A leucine on a loop of the target, a CHY-type domain-containing protein, lay among side chains from every CDR of an antibody Fv's heavy chain. Beside it, a polar stretch of the same loop faced CDR-H3 and the light chain. All structures and binding outcomes described here were computed, and none was measured in a laboratory.

Target sequence: MTAWENAGHQVALRGVRMDAHTRCAHYHSLIDVIALKHHCCGIYYPCHLCHGELAGHEAMPWPADKFDEPAVLCGVCSTQLSPAQYLEADSCPNCQALFNPGCKAHRHLYFEADSGS

Starting Fv: VH: QVQLVQSGAEVKKPGASVKVSCKASGYTFTDYLIHWVRQAPGQGLEWMGYIFPYIDLTNYHQNFKDRVTMTRDTSISTAYMELSRLRSDDTAVYYCARSLNKIVAYGPLAPWGQGTTVTVSS VL: DIVMSQSPSSLSASVGDRVTITCKSSQSLTGKYNGKNKLAWYQQKPGKSPKLLIYWASTRASGVPDRFSGSGSGTDFTLTISSLQPEDFATYYCQQYYSPTTFGQGTKLEIK

Structure prediction before any mutation:
Amino acid sequence: MTAWENAGHQVALRGVRMDAHTRCAHYHSLIDVIALKHHCCGIYYPCHLCHGELAGHEAMPWPADKFDEPAVLCGVCSTQLSPAQYLEADSCPNCQALFNPGCKAHRHLYFEADSGS
Amino acid sequence: QVQLVQSGAEVKKPGASVKVSCKASGYTFTDYLIHWVRQAPGQGLEWMGYIFPYIDLTNYHQNFKDRVTMTRDTSISTAYMELSRLRSDDTAVYYCARSLNKIVAYGPLAPWGQGTTVTVSS
Amino acid sequence: DIVMSQSPSSLSASVGDRVTITCKSSQSLTGKYNGKNKLAWYQQKPGKSPKLLIYWASTRASGVPDRFSGSGSGTDFTLTISSLQPEDFATYYCQQYYSPTTFGQGTKLEIK
């Protein structure tokens, strides 16, 4: 697998065939423009499959007691959002780029579910 | 080169529906949002909502959410706005307008269609 | 909705005049992350659709003459036409895009 690091963002960021807006080999639709920080390693990945292929350890969802800390990256403008901010937003509050609404349907892969209920 | 061409004027009775088309050319239709904005005679501009043709994603202003439907046909690069249960105060010119930038929900709008006059009279 | 208030509602001016139109928003339009002001200006001539003039408060759109300029930040914004031309007599609208779009009520610029 070819890894692509940072992609011009100023955070620790890895993905499989990732473009400059953090689209990856697994999720490359026009609006797949976020990356998620993994608590297990503190590194942003565009998706759980990128983490699974590159990280070499099991993923840990972002803990519920840290939902006010930065853990979501807008791949278009590099703004970092907390999970609380991201889950309430349809688009980036900085650049207004649309977020794929389908990504929130998979929130259980990235965020502790018990805090979201 | 980038153009939005709208369907022709409509005259309707109160209670009817109207469907306005907006045909796009000169750019990739699915990359940009289409907004709908209306203007009553002698009045200002009123935002109605948008559609993102890529995934048929819509967002409607609260004043219209119960009566408006925005759709698209990507095979002919055309967006549609349908307004139902028309009232006399729905008489206006209806514009489609493209987002200036790709995938941006709220931003500058360019270009605009030529407008479609809808007259609702009893 | 963010309310956009323009002033004056109309004004008369002569070719060659410097004209200033203002727009106030009910809350700040300054982006919290990049400091950019999410405001645009449009020109609309009778029977025509609006034409984008200015965005991000001060950036001229492609093909817009240098005599048009925008300024301001936060809640207070200004469109300036430095030397009016005959083709500039129109109605001007501001637009916010900090949240779902709203427009000012318009400023009609008439020939004196």

Antibody residues carry the prefix H: or L: for the heavy or light chain and are numbered sequentially along each chain, not by an antibody scheme. Target residues, such as that leucine, L98, have no prefix. Each mutant was compared with its parent, the best design up to that point.

The first mutant carried L:Y98L in CDR-L3, where the tyrosine's backbone hydrogen-bonded to Q96. It ranked about level with the parent and was not kept. Leucine made the same bond, as might be expected of a contact that does not use the side chain.

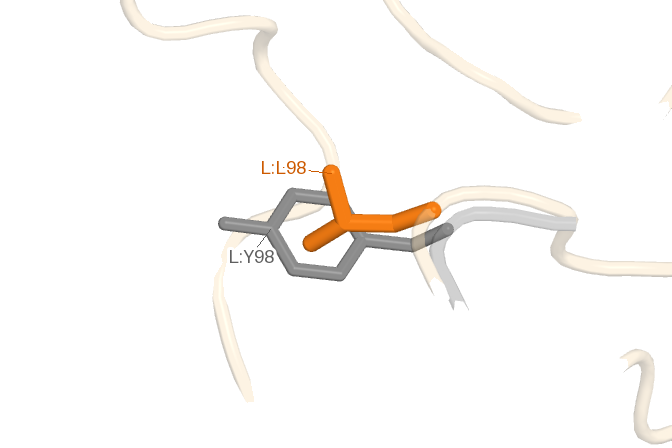
Close-up of L:Y98L, with the old side chain gray and the new one orange; target residues, blue when drawn, are too distant to appear. The close-ups each come from a single predicted structure, whose polar contacts are dashed; the discussion ignores those that don't recur across predictions.

Next, H:F52Y was paired with L:K38M. The CDR-H2 phenylalanine had rested against I31 and L98, while the CDR-L1 lysine had hydrogen-bonded to the backbone of P93 and N94. Predicted binding was essentially unchanged, and the parent stayed. Tyrosine preserved the ring's contacts, but methionine only grazed the target. Elsewhere, H:L57 reached P101 and H:Y54 lost its hold on L30. The contacts do not readily explain why these losses cost so little.

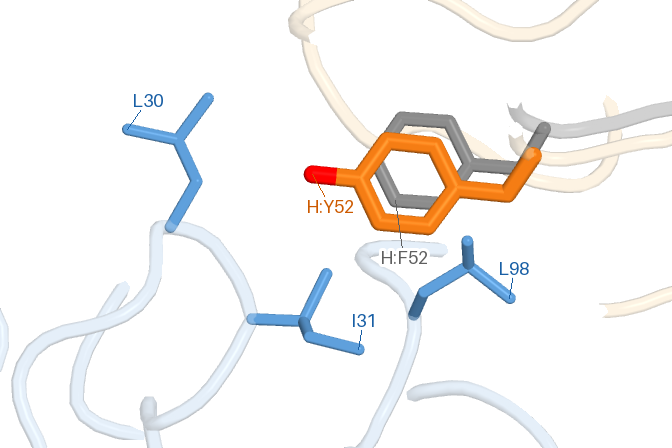
H:F52Y is shown with target residues L30, I31 and L98.

Another mutant combined H:L57K in CDR-H2 with L:G31S in CDR-L1. The leucine had touched L98, and the glycine had no lasting contact with the target. This mutant was predicted to bind more tightly and became the parent. Lysine still lay against L98 and added a salt bridge to D90, while serine hydrogen-bonded to N94. Heavy-chain packing around L30, I31 and V33 also grew. Lysine plausibly suited this spot because its hydrocarbon stem can cover a nonpolar neighbor while its charged tip reaches an acid, although neither mutation was tested alone.

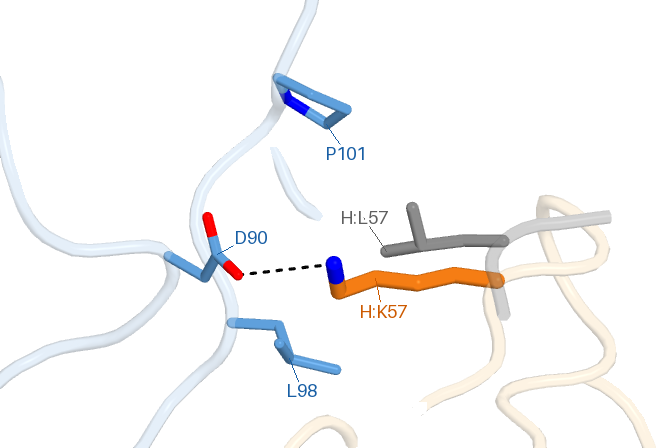
H:L57K is shown with target residues D90, L98 and P101.

In CDR-H3, H:I103L altered an isoleucine that nestled against L30, I31 and V33, touched A97 and shared a backbone hydrogen bond with L98. The mutant ranked lower and was dropped. Leucine kept the backbone bond but traded packing on L30 for packing on L98. The two side chains are isomers, so the position of the branch probably mattered to the fit.

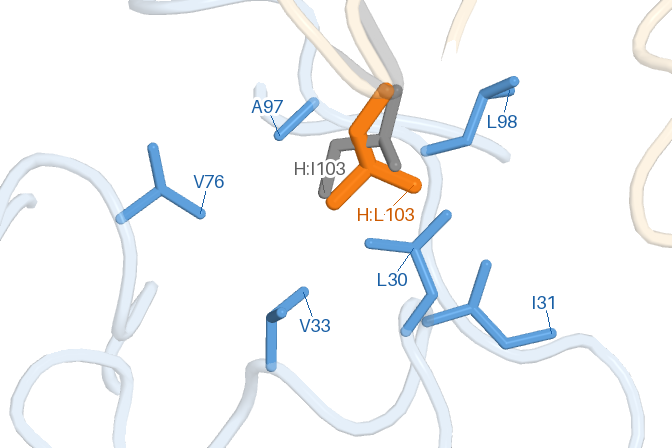
H:I103L is shown among target residues L30, I31, V33, A97 and L98.

L:Y98L was then tried in the current parent, where the tyrosine's backbone still bonded to Q96. The ranking hardly moved, and tyrosine was retained. This time leucine only brushed Q96, suggesting that the bond itself contributed little.

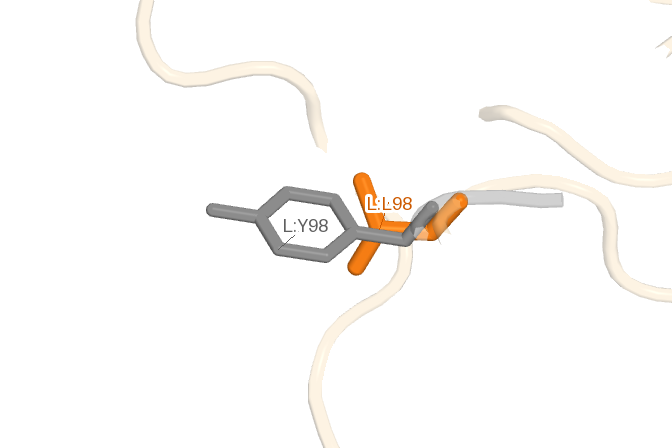
L:Y98L is shown with no target residue near enough to draw.

L:K32E and L:Y97Q came together, replacing a CDR-L1 lysine with no steady partner on the target and a CDR-L3 tyrosine that skimmed Q96. The pair was predicted to bind more weakly and was set aside. Neither new residue gained a contact. However, H:Y106 came away from Q96, and hydrogen bonds from L:Y33 to Q85 and from L:K38 to the P93 backbone disappeared. One or both of the original residues may have helped position their neighbors.

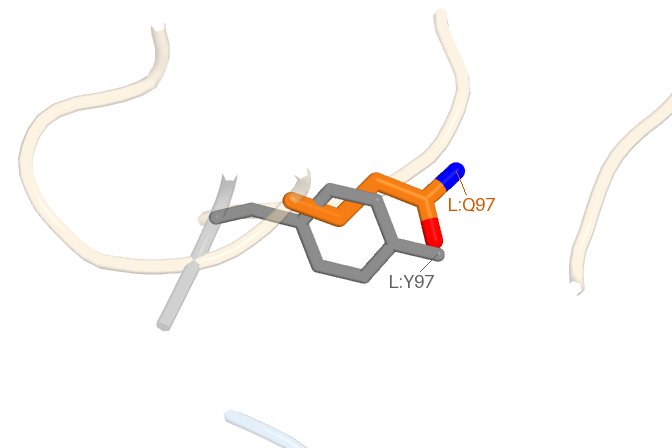
L:Y97Q is shown with no target residue within drawing range.

H:F52I replaced the phenylalanine that now lay against L30, I31 and L98. This mutant ranked far lower, leaving the parent in place. It could not be placed reliably on the target, so there were no new contacts to read. Since tyrosine had been tolerated here in a double mutant, the position probably needed a broad aromatic ring and not merely a hydrophobic side chain.

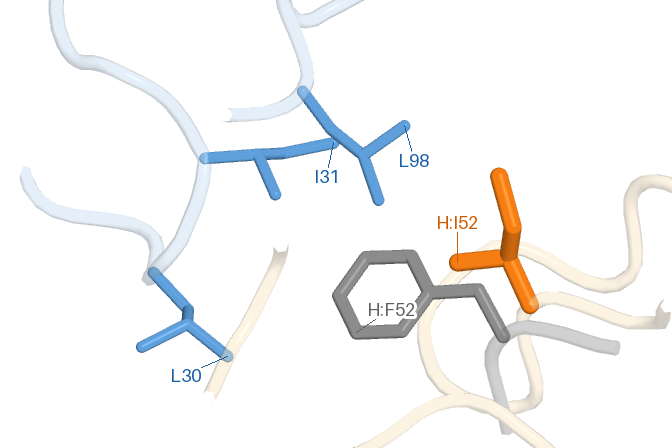
H:F52I is shown with target residues L30, I31 and L98.

The next mutant joined H:L33F with L:Y33T. The CDR-H1 leucine had contacted L98, and the CDR-L1 tyrosine had covered T79, L81, P93 and N94 while hydrogen-bonding to Q85. Much weaker binding was predicted, and neither mutation was kept. No dependable model of the complex emerged. Crowding at L98 and loss of the tyrosine's reach were both plausible causes, but they could not be separated.

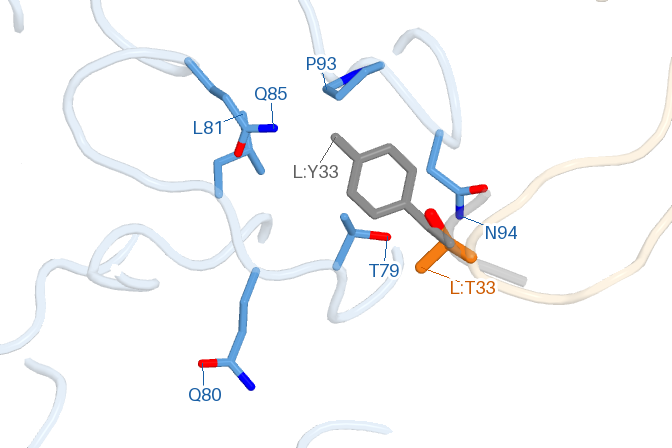
L:Y33T is shown with target residues including T79, L81, Q85, P93 and N94.

H:Y54W enlarged a CDR-H2 tyrosine that lay along S29, L30 and I31 and hydrogen-bonded to the L30 backbone. It ranked below the parent and was discarded. Tryptophan touched the same residues without making the hydrogen bond. A larger ring apparently could not make up for a well-placed polar contact.

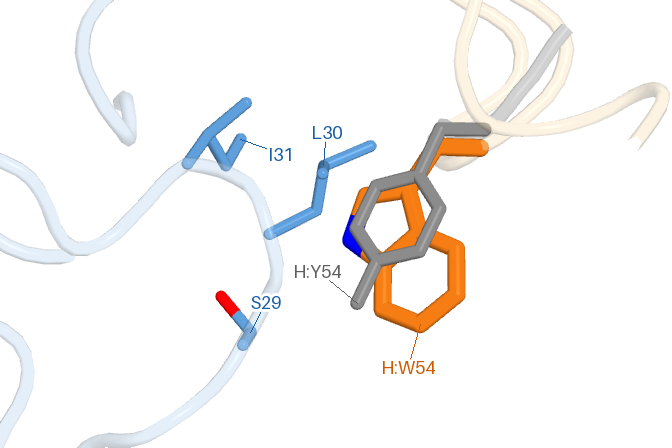
H:Y54W is shown beside target residues S29, L30 and I31.

Back in CDR-H3, H:V104F replaced a valine whose only packing partner was Q96. The mutant was predicted to bind far more weakly, so valine stayed. Phenylalanine spread across V76, C95, Q96 and A97, but H:F52 lost contact with L30, H:K57 with L98, and H:I103 with V33. The bulky ring probably propped the neighboring residues away from the target. A mutation's own new contacts have to be weighed against what it disturbs elsewhere.

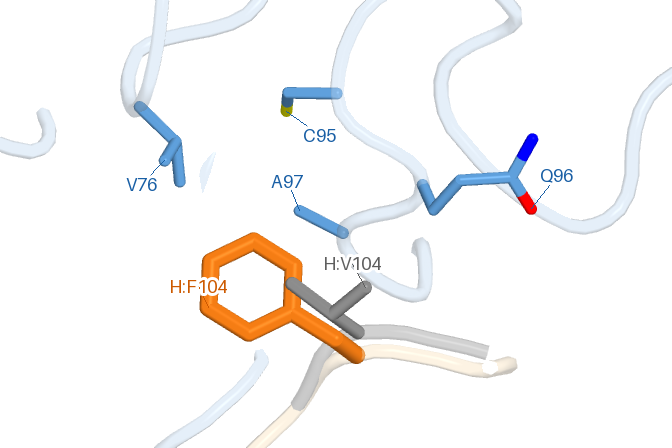
H:V104F is shown with target residues V76, C95, Q96 and A97.

H:I103F was tested alongside L:N34T. The isoleucine had sat against L30, I31, V33 and A97 with its backbone bonded to L98, and the CDR-L1 asparagine had hydrogen-bonded to N94. The combination ranked far below the parent and went no further. Its position on the target was too uncertain to interpret. Given the result with leucine at H:103, a poor fit for phenylalanine seemed likely, though the threonine may also have contributed.

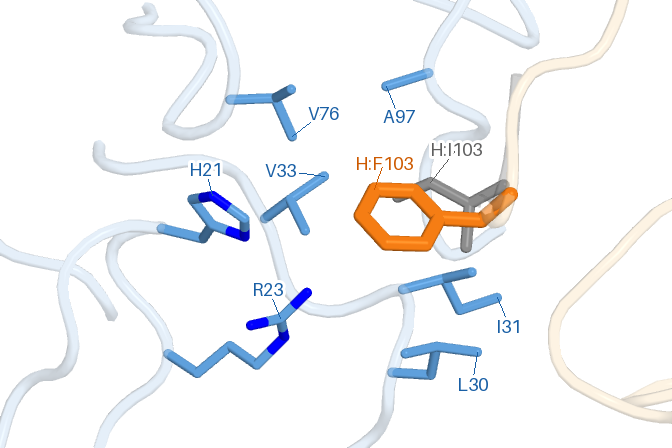
H:I103F is shown among target residues including L30, I31, V33, V76 and A97.

H:V104I added a single carbon to the valine that rested on Q96. Tighter binding was predicted, and this mutant became the parent. Isoleucine reached C95 and A97 as well as Q96, without the losses elsewhere seen with phenylalanine. There appeared to be room for a modest extension here, but not for a ring.

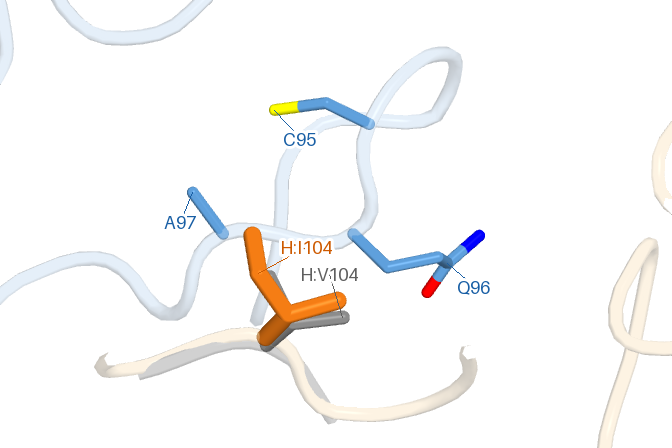
H:V104I is shown with target residues C95, Q96 and A97.

L:Y33I changed the tyrosine that, in this parent, lay over T79, P93 and N94 and hydrogen-bonded to Q85. It ranked lower and was not carried forward. Isoleucine held on to T79 and N94 but lost P93 and Q85. Aromatic rings often pack well against proline, and isoleucine has no hydroxyl to offer glutamine, so both losses may have counted.

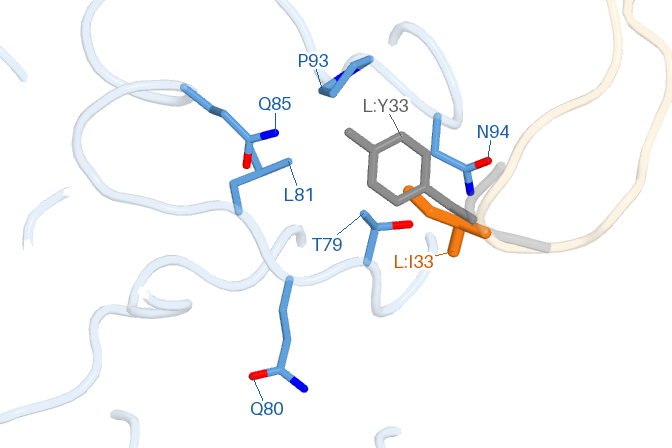
L:Y33I is shown with target residues including T79, Q85, P93 and N94.

L:Y33V put valine in place of the same tyrosine, with its ring on T79, P93 and N94 and its bond to Q85. The mutant was predicted to bind more weakly, and the parent stood. Like isoleucine, valine touched only T79 and N94, supporting the inference that short, branched side chains could not span this surface.

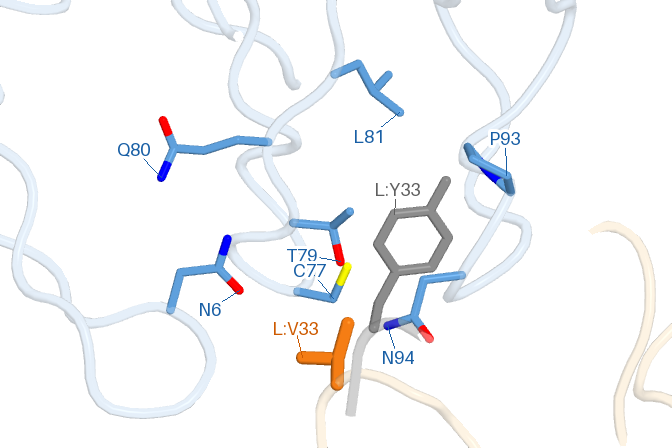
L:Y33V is shown with target residues including T79, L81, P93 and N94.

At the adjacent position, L:N34D replaced an asparagine that by now made only glancing contact with N94. This mutant ranked higher and took over as the parent. Aspartate formed a hydrogen bond to N94. It is nearly the same shape as asparagine, but its carboxylate is a stronger hydrogen-bond acceptor, which may have steadied the contact.

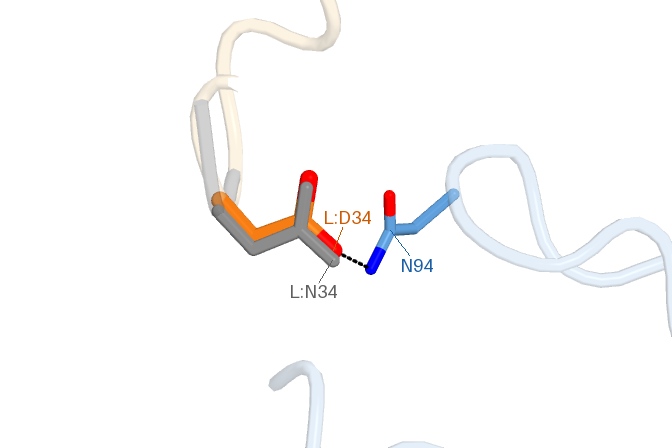
L:N34D is shown beside target residue N94.

L:Y98L was tested in this background too, where the tyrosine scarcely met Q96. Predicted binding stayed about the same, and the mutation was not adopted. The leucine's backbone bonded to Q96, and L:K38 gained a hydrogen bond to N94. Bonds that come and go without shifting the ranking are probably marginal ones.

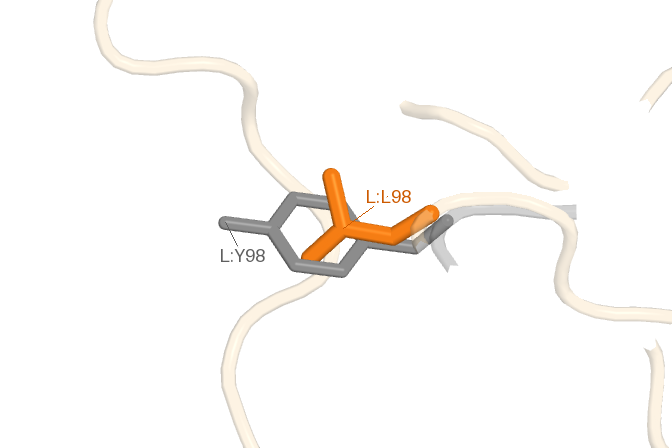
L:Y98L is shown without target residues, none being close enough to draw.

L:D34F exchanged the aspartate that hydrogen-bonded to N94 for phenylalanine. The mutant ranked far lower, and aspartate was retained. The ring settled against C77, leaving N94 behind. Next door, L:Y33 picked up S78 but lost its bond to Q85, while H:I103 parted from V33 and H:I104 from C95. A large nonpolar group in this polar spot seemed to unsettle both chains.

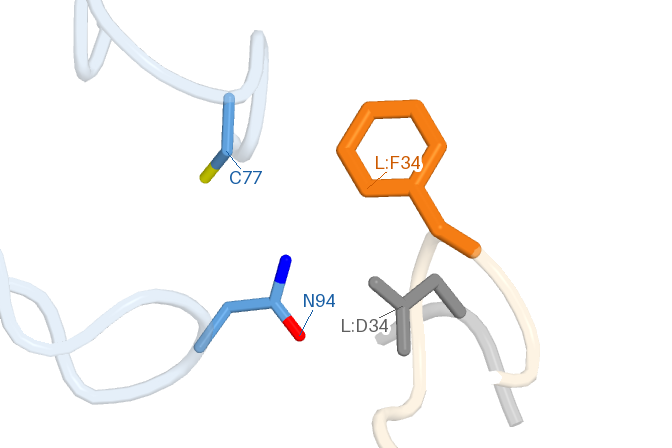
L:D34F is shown with target residues C77 and N94.

The best design of the series carried H:L57K, H:V104I, L:G31S and L:N34D. It ranked far higher than the starting Fv, and its interface was predicted with moderate confidence.

Final Fv: VH: QVQLVQSGAEVKKPGASVKVSCKASGYTFTDYLIHWVRQAPGQGLEWMGYIFPYIDKTNYHQNFKDRVTMTRDTSISTAYMELSRLRSDDTAVYYCARSLNKIIAYGPLAPWGQGTTVTVSS VL: DIVMSQSPSSLSASVGDRVTITCKSSQSLTSKYDGKNKLAWYQQKPGKSPKLLIYWASTRASGVPDRFSGSGSGTDFTLTISSLQPEDFATYYCQQYYSPTTFGQGTKLEIK

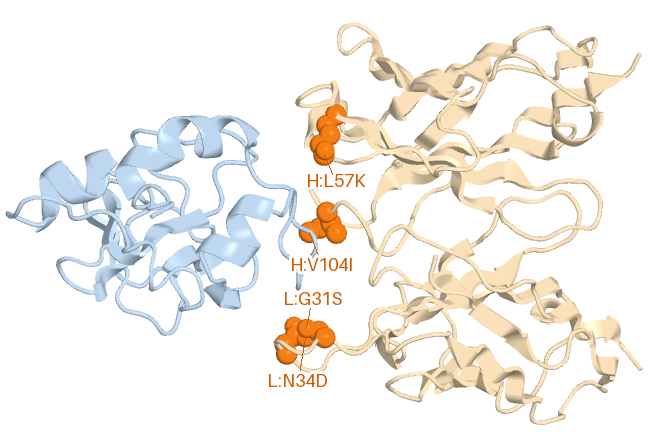
The whole final complex is shown with the target pale blue, the antibody pale orange and the side chains that differ from the start as orange spheres.

Against this target, the predictions favored a closely fitted hydrophobic surface over L30, I31 and L98. That meant an aromatic ring at H:52, isoleucine at H:103 and a tyrosine at H:54 bonded to the L30 backbone, with H:D31, H:L33 and H:I55 packing alongside. CDR-H3 also made backbone hydrogen bonds from H:I103 to L98 and from H:A105 to Q96, and between them isoleucine was the best fit tried at H:104.

Around this core, the predictions favored polar partners: tyrosine at L:33 to span P93 and Q85, aspartate at L:34 for N94, and, judged only as a pair, lysine at H:57 for D90 and serine at L:31 for N94. Tyrosine and leucine served about equally at L:98. The predictions disfavored phenylalanine at H:104 or L:34, branched aliphatic side chains in place of the rings at H:52 and L:33, and even the conservative-looking choices of leucine at H:103 and tryptophan at H:54.